An antibody approaching this site on the DUF3221 domain-containing protein from Clostridia faced a mixed chemical problem. Exposed strands placed hydrophobic side chains among polar groups, and a neighbouring loop set a methionine beside a glutamate. A binder had to cover the greasy parts without leaving charges or hydrogen-bonding groups stranded. All structures and binding changes described here were predicted by computation, and none was observed experimentally.

Target sequence: MGKSSCIVNEAGDGMLNISDMEGNSFTFQTDAAGLQVNDKIFVYYTGNLEDGTAQVLRVEKYVSEV

Starting antibody Fv: VH: EVKLVESGGGLVQPGGSLRLACATSGFTFGDALTSWVRQPPGKALEWLGFIQKKGKTITTEYSASVKGRFTISRDNSQSSLYLQMNTLRAEDSATYYCARTKGPRFYFFHYWGQGTLVTVSA VL: DIVMTQSPSSLAVSAGEKVTMNCKSSQSLFKELLEMNGLAWYQQKPGQSPKLLIYWASLRASGVPDRFTGSGSGTDFALTISSVQAEDLAVYYCKQHYDLFTFGGGTKLEIK

Predicted complex (target, then binder):
């Protein structure tokens, strides 16, 4: 199981596009309800991001604690 | 495999023009940012400008040192970026690199070409 | 415009020694919403193109050895090589991406 800090690039209608903190961009077919562009999230996934086998388990929205 | 190859460098007289190309391959054409960066022989790297496509909008920005003289453009059909350099001066002599991010955010230049040499000399 | 100042401009050390080089910015590079500093380090070996070494001031890019450590916050940043190897002969550049991009002047590392 993987966990990645990400920023939302695009979200809606069962699609989520994100950037990780290194700048890689990924698109997932997953529920993105309540997410907006620029939201800071954790993405929990199975599989491997590099070979495109990753599947999203869940998404956790977080905000800066300052 | 992401690959960037610069071309079009050469010898040019002061006041002249030159067009450089950056051929790109091995990535999905997307919203990644591509920059031109130059390095005079034996001197530091200098960022010149970038081009980035976000959706249908194409954005360019330039350093103050080249704004008004240099123009960056792209051709999606040929996976190429260009640097048009006008009104060249001796201080524009350098190796010119193109450099690219992995995606649309967080502008770390993960990918670099080998560079192409421009010499501006009378 | 953000000015990036690197020091020293050059240094020479023996293999196995620890080195630290510095990078100062004319204004804070701290991105408050991300809680990260918009600062990267690049390595350029003789005759080669630059290579990303450190991003977000302290994170190693893929394939970068553990002997490279980025540190600092705000306006003061450092790159440390804990045990210099012969292949570390290079010029090291810091770069900000807080507002457009600016490279520092570089620190040339030579191995005696």
């Amino acid at each position: 199981m993987g966990k990645s800090s990400c920023i939302v690039n695009e979200a809606g209608d069962g699609m989520l596009n994100i950037s990780d903190m290194e700048g890689n961009s990924f698109t997932f077919q997953t529920d993105a309800a309540g997410l907006q562009v620029n939201d800071k999230i954790f993405v929990y996934y199975t599989g491997n991001l590099e070979d495109g086998t990753a599947q999203v388990l869940r998404v956790e929205k977080y905000v800066s604690e300052v | 495999e992401v690959k960037l190859v610069e071309s079009g460098g050469g010898l040019v007289q002061p006041g002249g023009s030159l067009r450089l190309a950056c051929a790109t391959s091995g990535f999905t054409f997307g919203d990644a940012l591509t920059s031109w960066v130059r390095q005079p022989p034996g001197k530091a790297l200098e960022w010149l400008g970038f081009i980035q496509k976000k959706g249908k909008t194409i954005t360019t920005e330039y350093s103050a040192s080249v704004k008004g003289r240099f123009t960056i453009s792209r051709d999606n059909s040929q996976s190429s970026l260009y640097l048009q350099m006008n009104t060249l001066r001796a201080e524009d002599s350098a190796t010119y690199y193109c450099a690219r991010t992995k995606g649309p955010r967080f502008y770390f230049f993960h990918y670099w070409g080998q560079g192409t040499l421009v010499t501006v000399s009378a | 415009d953000i000015v990036m100042t690197q020091s020293p401009s050059s240094l020479a050390v023996s293999a196995g020694e620890k080195v630290t080089m510095n990078c100062k910015s004319s204004q804070s590079l701290f991105k408050e919403l991300l809680e990260m500093n918009g600062l990267a380090w690049y390595q350029q070996k003789p005759g080669q193109s630059p290579k990303l070494l450190i991003y977000w001031a302290s994170l190693r890019a893929s394939g970068v050895p553990d002997r490279f450590t980025g540190s600092g916050s705000g306006t003061d940043f450092a790159l440390t090589i804990s045990s210099v190897q012969a292949e570390d002969l290079a010029v090291y550049y810091c770069k900000q991406h807080y507002d457009l991009f600016t490279f520092g002047g570089g620190t040339k590392l030579e191995i005696k």

Residues are numbered sequentially along each chain. Binder residues are marked HC (heavy chain) or LC (light chain), and unmarked residues belong to the target. Each variant was compared with the parent sequence, the best design up to that point.

The first variant changed HC histidine 110 to tyrosine in CDR-H3, where the histidine rested against Glu22. Its interaction was predicted to keep about the strength of the parent's. No reliable pose emerged to show what the tyrosine touched, and the histidine stayed.

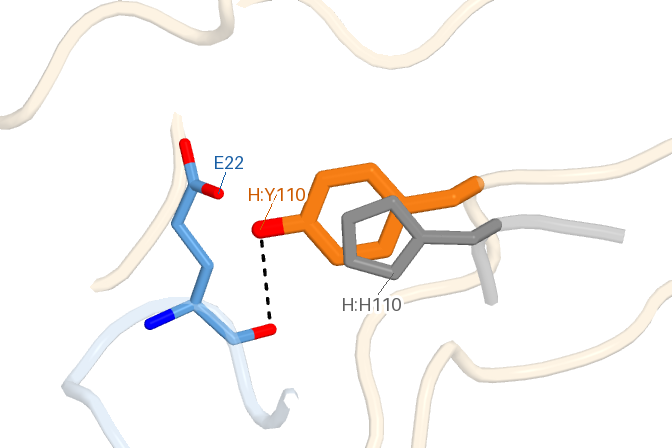
HC histidine 110 to tyrosine beside Glu22, with the old side chain gray, the new one orange and target residues blue. The close-ups each come from a single predicted structure, whose polar contacts are dashed; the text follows the consensus of the predictions, so the two can differ.

The next variant changed HC arginine 105 to tyrosine and HC phenylalanine 106 to asparagine, both in CDR-H3. The arginine hydrogen-bonded to Asn9, Asn38 and the Val8 backbone. Both residues lay against Ile7 and Ser19, and the ring also covered Asp20, Met21 and Gly23. Bearing these substitutions, the binder was predicted to bind less strongly. Its placement was uncertain, but losing a versatile hydrogen-bond donor and a broad nonpolar surface together was plausibly costly.

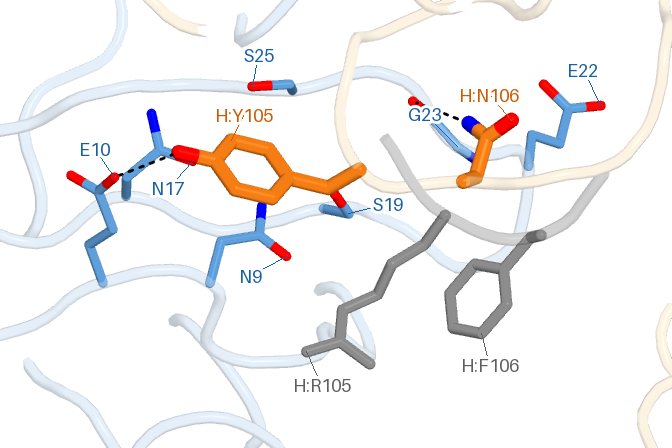
HC arginine 105 to tyrosine and HC phenylalanine 106 to asparagine, with Asn9, Ser19, Glu22 and Gly23.

The same contacts were at stake in changing HC arginine 105 to leucine and HC phenylalanine 106 to leucine. In their presence, modelled binding appeared diminished, again without a dependable pose. Leucine's side chain cannot hydrogen-bond, though the pairing obscured which substitution mattered.

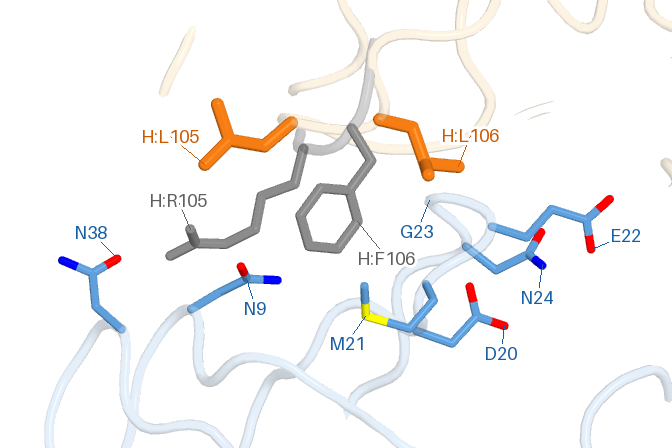
HC arginine 105 and HC phenylalanine 106 each to leucine, overlaid on the parent pose near Asn9, Met21 and Asn38.

HC lysine 102 to serine altered a CDR-H3 residue that formed a salt bridge with Glu22 and both touched and hydrogen-bonded to Asn24. The interaction lost predicted strength against the parent. The geometry was unresolved, but a short, neutral serine could not supply that salt bridge.

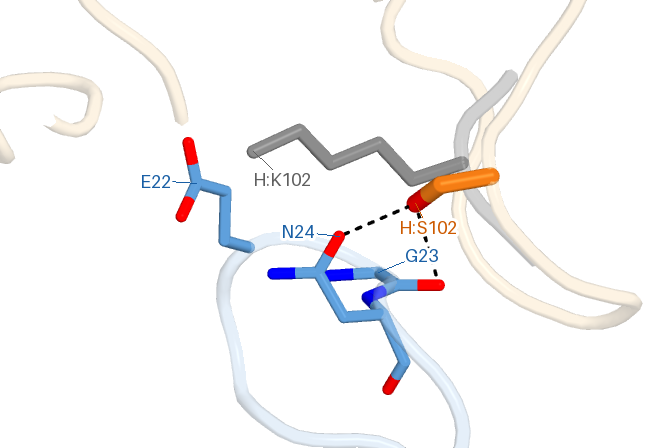
HC lysine 102 to serine, with Glu22, Gly23 and Asn24.

Another variant combined HC lysine 102 to arginine, at that salt bridge, with LC leucine 34 to glycine in CDR-L1, where the leucine grazed Ile7 and Lys40. This binder was expected to bind less strongly and could not be placed with confidence. The positive charge survived, so arginine's different shape or glycine's flexibility and missing side chain may have been responsible.

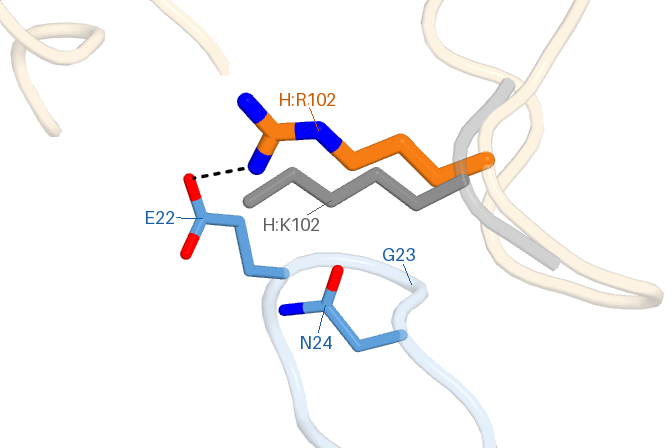
HC lysine 102 to arginine, with Glu22, Gly23 and Asn24.

HC phenylalanine 108 to aspartate replaced a CDR-H3 ring that only brushed Met21 and Glu22. Computed binding appeared diminished. No trustworthy structure resulted, but a carboxylate near Glu22 would probably have been repelled.

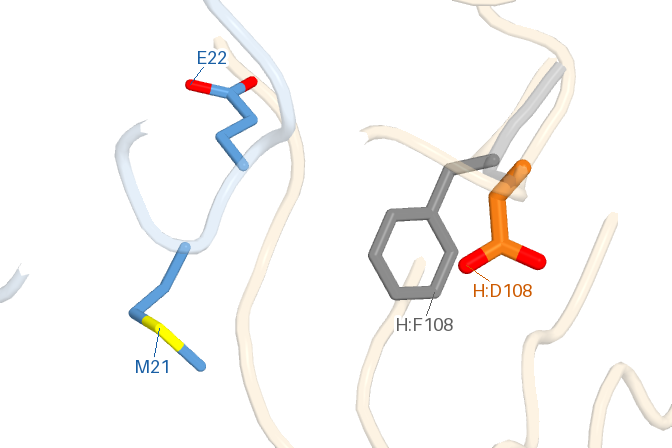
HC phenylalanine 108 to aspartate, overlaid on the parent pose beside Met21 and Glu22.

HC lysine 102 to threonine again replaced the partner of Glu22 and Asn24. The predicted interaction weakened, and the pose was uncertain. Like serine, threonine presumably lacked the necessary reach and charge.

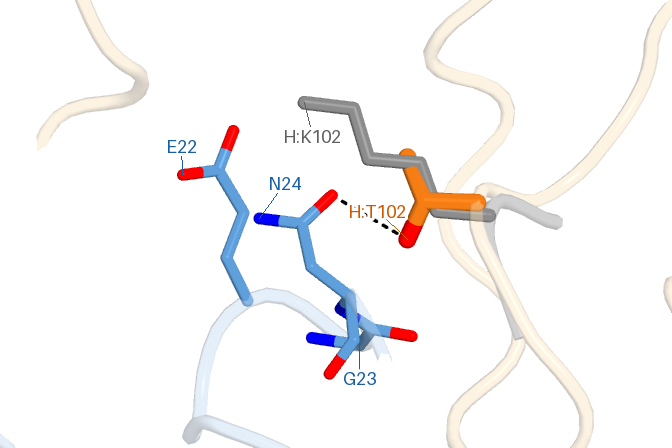
HC lysine 102 to threonine, with Glu22, Gly23 and Asn24.

LC glutamate 32 to threonine, in CDR-L1, came with LC tyrosine 55 to lysine, in the framework. The glutamate scarcely reached Val66, while the tyrosine leaned on Glu22. With both substitutions, the binder was modelled to bind less strongly. No clear pose explained this, but offering Glu22 another positive charge was not enough to improve this variant.

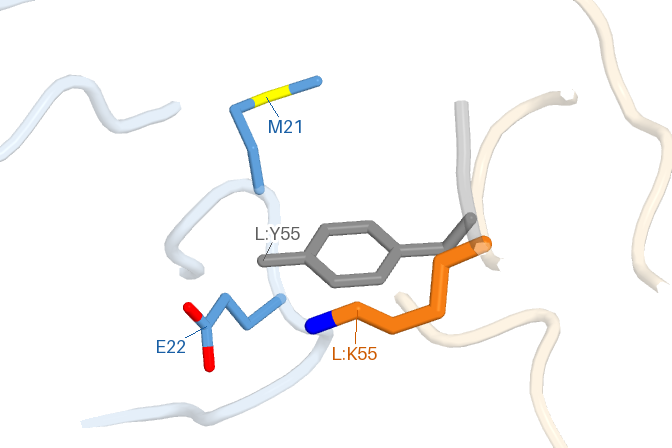
LC tyrosine 55 to lysine, with Met21 and Glu22.

HC phenylalanine 106 to leucine, on its own, replaced the ring spanning Ile7, Ser19, Asp20, Met21 and Gly23. Predicted binding appeared diminished. Although the pose was unreliable, the result suggested that this patch needed a broad, flat side chain as well as hydrophobicity.

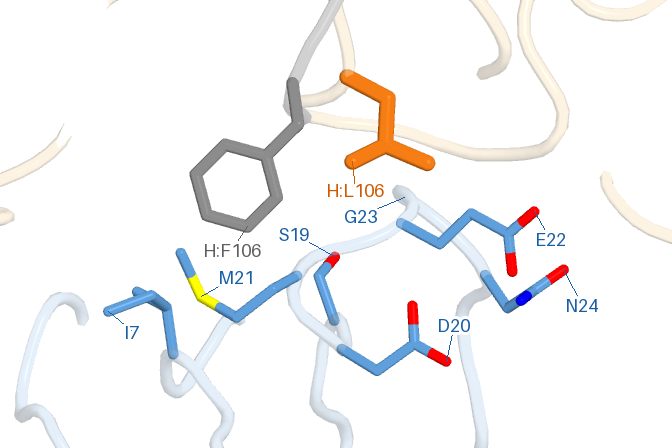
HC phenylalanine 106 to leucine, overlaid on the parent pose near Ile7, Ser19, Met21 and Gly23.

LC leucine 33 to phenylalanine altered a CDR-L1 residue whose backbone hydrogen-bonded to Lys40. The interaction gained predicted strength, and this variant became the parent sequence. The phenylalanine kept the hydrogen bond and also settled against Lys40, probably because an aromatic face suits the hydrocarbon stretch of a lysine.

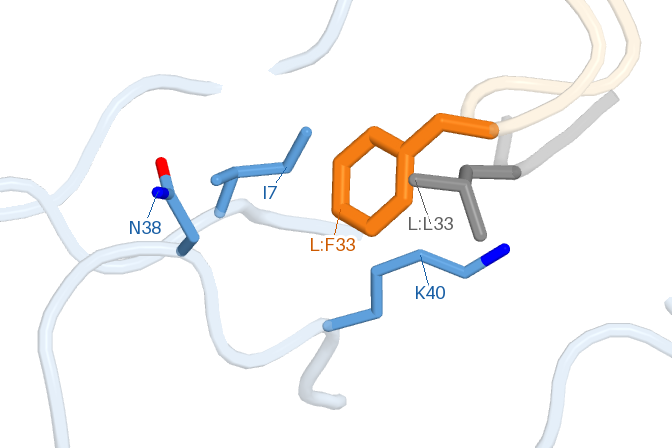
LC leucine 33 to phenylalanine, with Ile7, Asn38 and Lys40.

Next door, LC leucine 34 to phenylalanine replaced a side chain that now packed against Ile7. Bearing this substitution, the binder was predicted to bind more strongly, and it became the parent. The ring reached Ser5 and Met21 as well as Ile7. LC Phe33 gained Ser5 and Cys6, and HC Phe108 gained Glu22, while packing was lost between HC Lys102 and Asn24, HC Phe106 and Asp20, and HC His110 and Glu22. Fuller coverage of the hydrophobic patch apparently outweighed those losses.

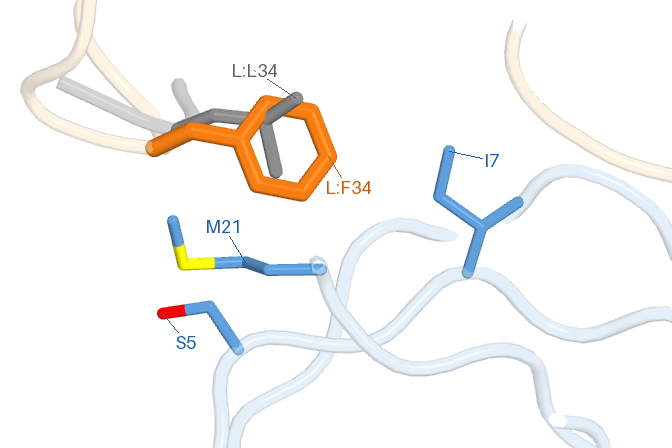
LC leucine 34 to phenylalanine, with the old binder overlaid on the new pose beside Ser5, Ile7 and Met21.

LC phenylalanine 33 to isoleucine was then paired with LC methionine 36 to proline, also in CDR-L1. The ring lay among Ser5, Cys6, Lys40, Ile41, Phe42 and Tyr62, and the methionine touched Met21. Modelled binding appeared greatly diminished. Isoleucine retained only Tyr62, proline hardly reached Met21, and LC Phe34 lost Met21. New contacts, including a salt bridge from LC Glu32 to Lys40, did not compensate. Lost packing was a likely cause, though proline may also have distorted the loop.

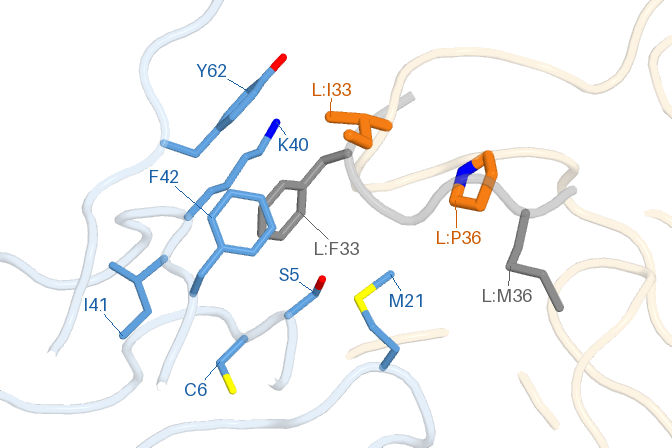
LC phenylalanine 33 to isoleucine and LC methionine 36 to proline, with Cys6, Met21, Lys40, Phe42 and Tyr62.

LC phenylalanine 33 to tyrosine added a hydroxyl to the same well-surrounded ring. The interaction lost computed strength against the parent. Tyrosine hydrogen-bonded to the Asn38 backbone and held Lys40 through packing and a backbone hydrogen bond, but left Ser5, Cys6, Ile41, Phe42 and Tyr62. The hydroxyl seemed to favor another ring position, trading extensive packing for a polar contact.

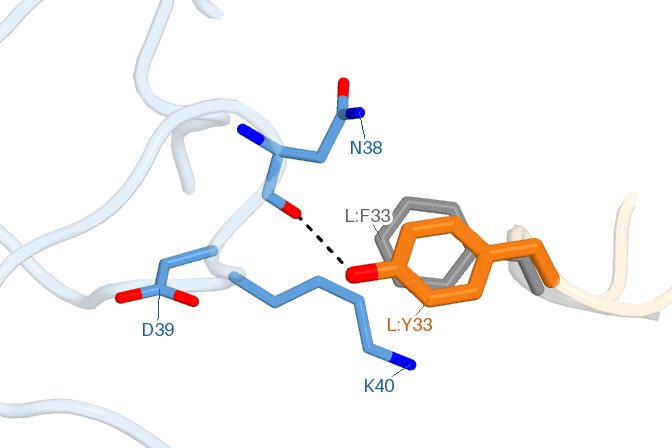
LC phenylalanine 33 to tyrosine, with the old binder overlaid on the new pose beside Asn38, Asp39 and Lys40.

HC phenylalanine 106 to leucine recurred in this newer parent, where the ring covered Ile7, Met21 and Gly23. The binder was predicted to bind less strongly. Leucine touched Glu22 and Gly23 but neither Ile7 nor Met21, supporting the inference that it was too small to bridge the hydrophobic residues.

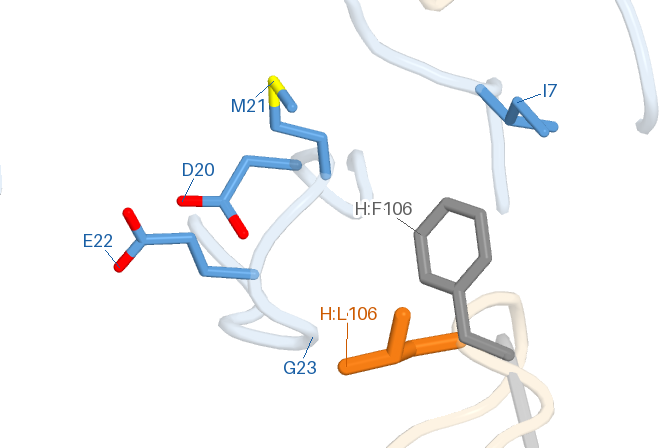
HC phenylalanine 106 to leucine, with Ile7, Met21, Glu22 and Gly23.

HC lysine 102 to arginine was next combined with HC phenylalanine 108 to glutamine. In this parent, the lysine hydrogen-bonded to Asn24 and the ring rested on Glu22. Computed binding appeared diminished. Arginine bonded to the Glu22 backbone instead, glutamine merely skimmed Met21, and HC Phe106 lost Ile7. Either substitution could have loosened the loop's fit.

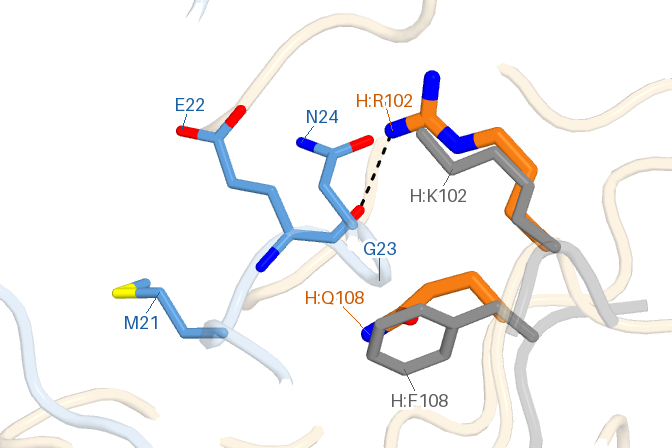
HC lysine 102 to arginine and HC phenylalanine 108 to glutamine, with Met21, Glu22 and Asn24.

HC lysine 54 to isoleucine, in CDR-H2, came with HC phenylalanine 108 to leucine. The lysine made only glancing contact with Asn38, while the ring lay on Glu22. The interaction gained predicted strength, and both substitutions entered the parent sequence. Isoleucine packed against Asn9 and leucine kept Glu22. HC Lys102 regained its packing with Asn24, and HC Phe106 recovered Ser19 and Asp20. The added contact or a better-seated CDR-H3 could have helped, but neither substitution was tested alone.

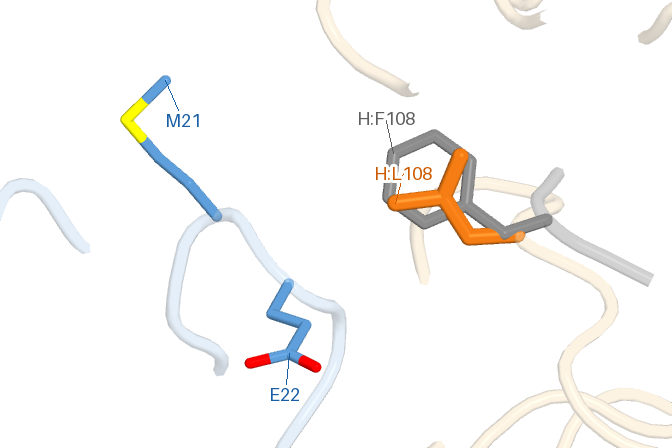
HC phenylalanine 108 to leucine, with Met21 and Glu22.

HC phenylalanine 106 to glutamate accompanied LC phenylalanine 33 to tyrosine. The HC ring covered Ile7, Ser19, Asp20 and Met21, and the LC ring sat among Ser5, Cys6, Lys40, Ile41, Phe42 and Tyr62. Bearing both substitutions, the binder was predicted to bind far less strongly, and no credible pose emerged. Tyrosine had already fared poorly alone, and a negative charge on a hydrophobic patch near Asp20 and Glu22 probably added to the cost.

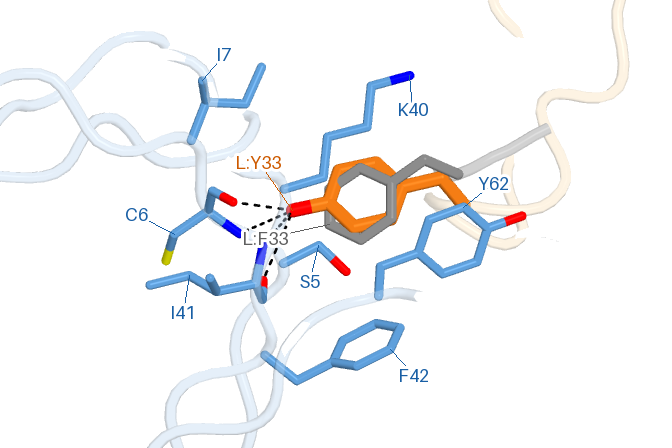
LC phenylalanine 33 to tyrosine, with Ser5, Cys6, Lys40, Phe42 and Tyr62.

The best design overall carried LC Phe33, LC Phe34, HC Ile54 and HC Leu108. It was predicted to bind far more strongly than the starting antibody, with moderate confidence in the modelled interface.

Final sequence: VH: EVKLVESGGGLVQPGGSLRLACATSGFTFGDALTSWVRQPPGKALEWLGFIQKIGKTITTEYSASVKGRFTISRDNSQSSLYLQMNTLRAEDSATYYCARTKGPRFYLFHYWGQGTLVTVSA VL: DIVMTQSPSSLAVSAGEKVTMNCKSSQSLFKEFFEMNGLAWYQQKPGQSPKLLIYWASLRASGVPDRFTGSGSGTDFALTISSVQAEDLAVYYCKQHYDLFTFGGGTKLEIK

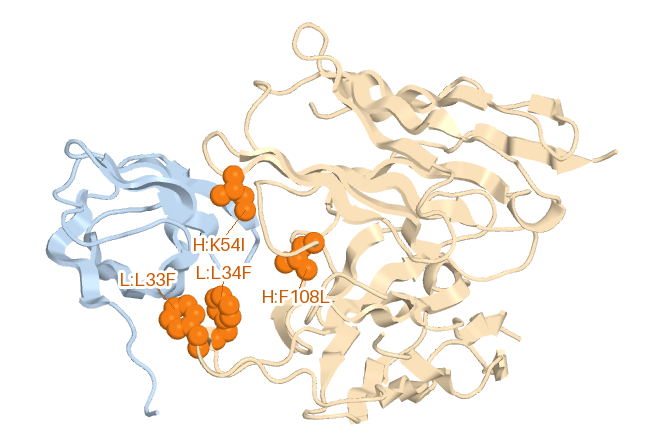
The final complex, with the target pale blue, the binder pale orange and the changed side chains as orange spheres.

For this target, the predictions favored broad nonpolar rings supported by well-placed polar contacts. Phenylalanine suited HC 106 and LC 34, both covering Ile7 and Met21, and LC 33, against Cys6, Lys40, Phe42 and their neighbours. Lysine suited HC 102, beside Glu22 and Asn24. HC Arg105 supplied hydrogen bonds to Val8, Asn9 and Asn38, though it was never substituted alone. Aliphatic side chains at HC 54 and HC 108 were favored as a pair. Untested backbone bonds, from HC Gly103 to Gly23 and from LC Trp56 to the Met21 main chain, persisted in the final design.

The predictions argued against shrinking HC Phe106, adding a hydroxyl to LC Phe33, putting short neutral residues at HC 102, and bringing acidic side chains close to Glu22.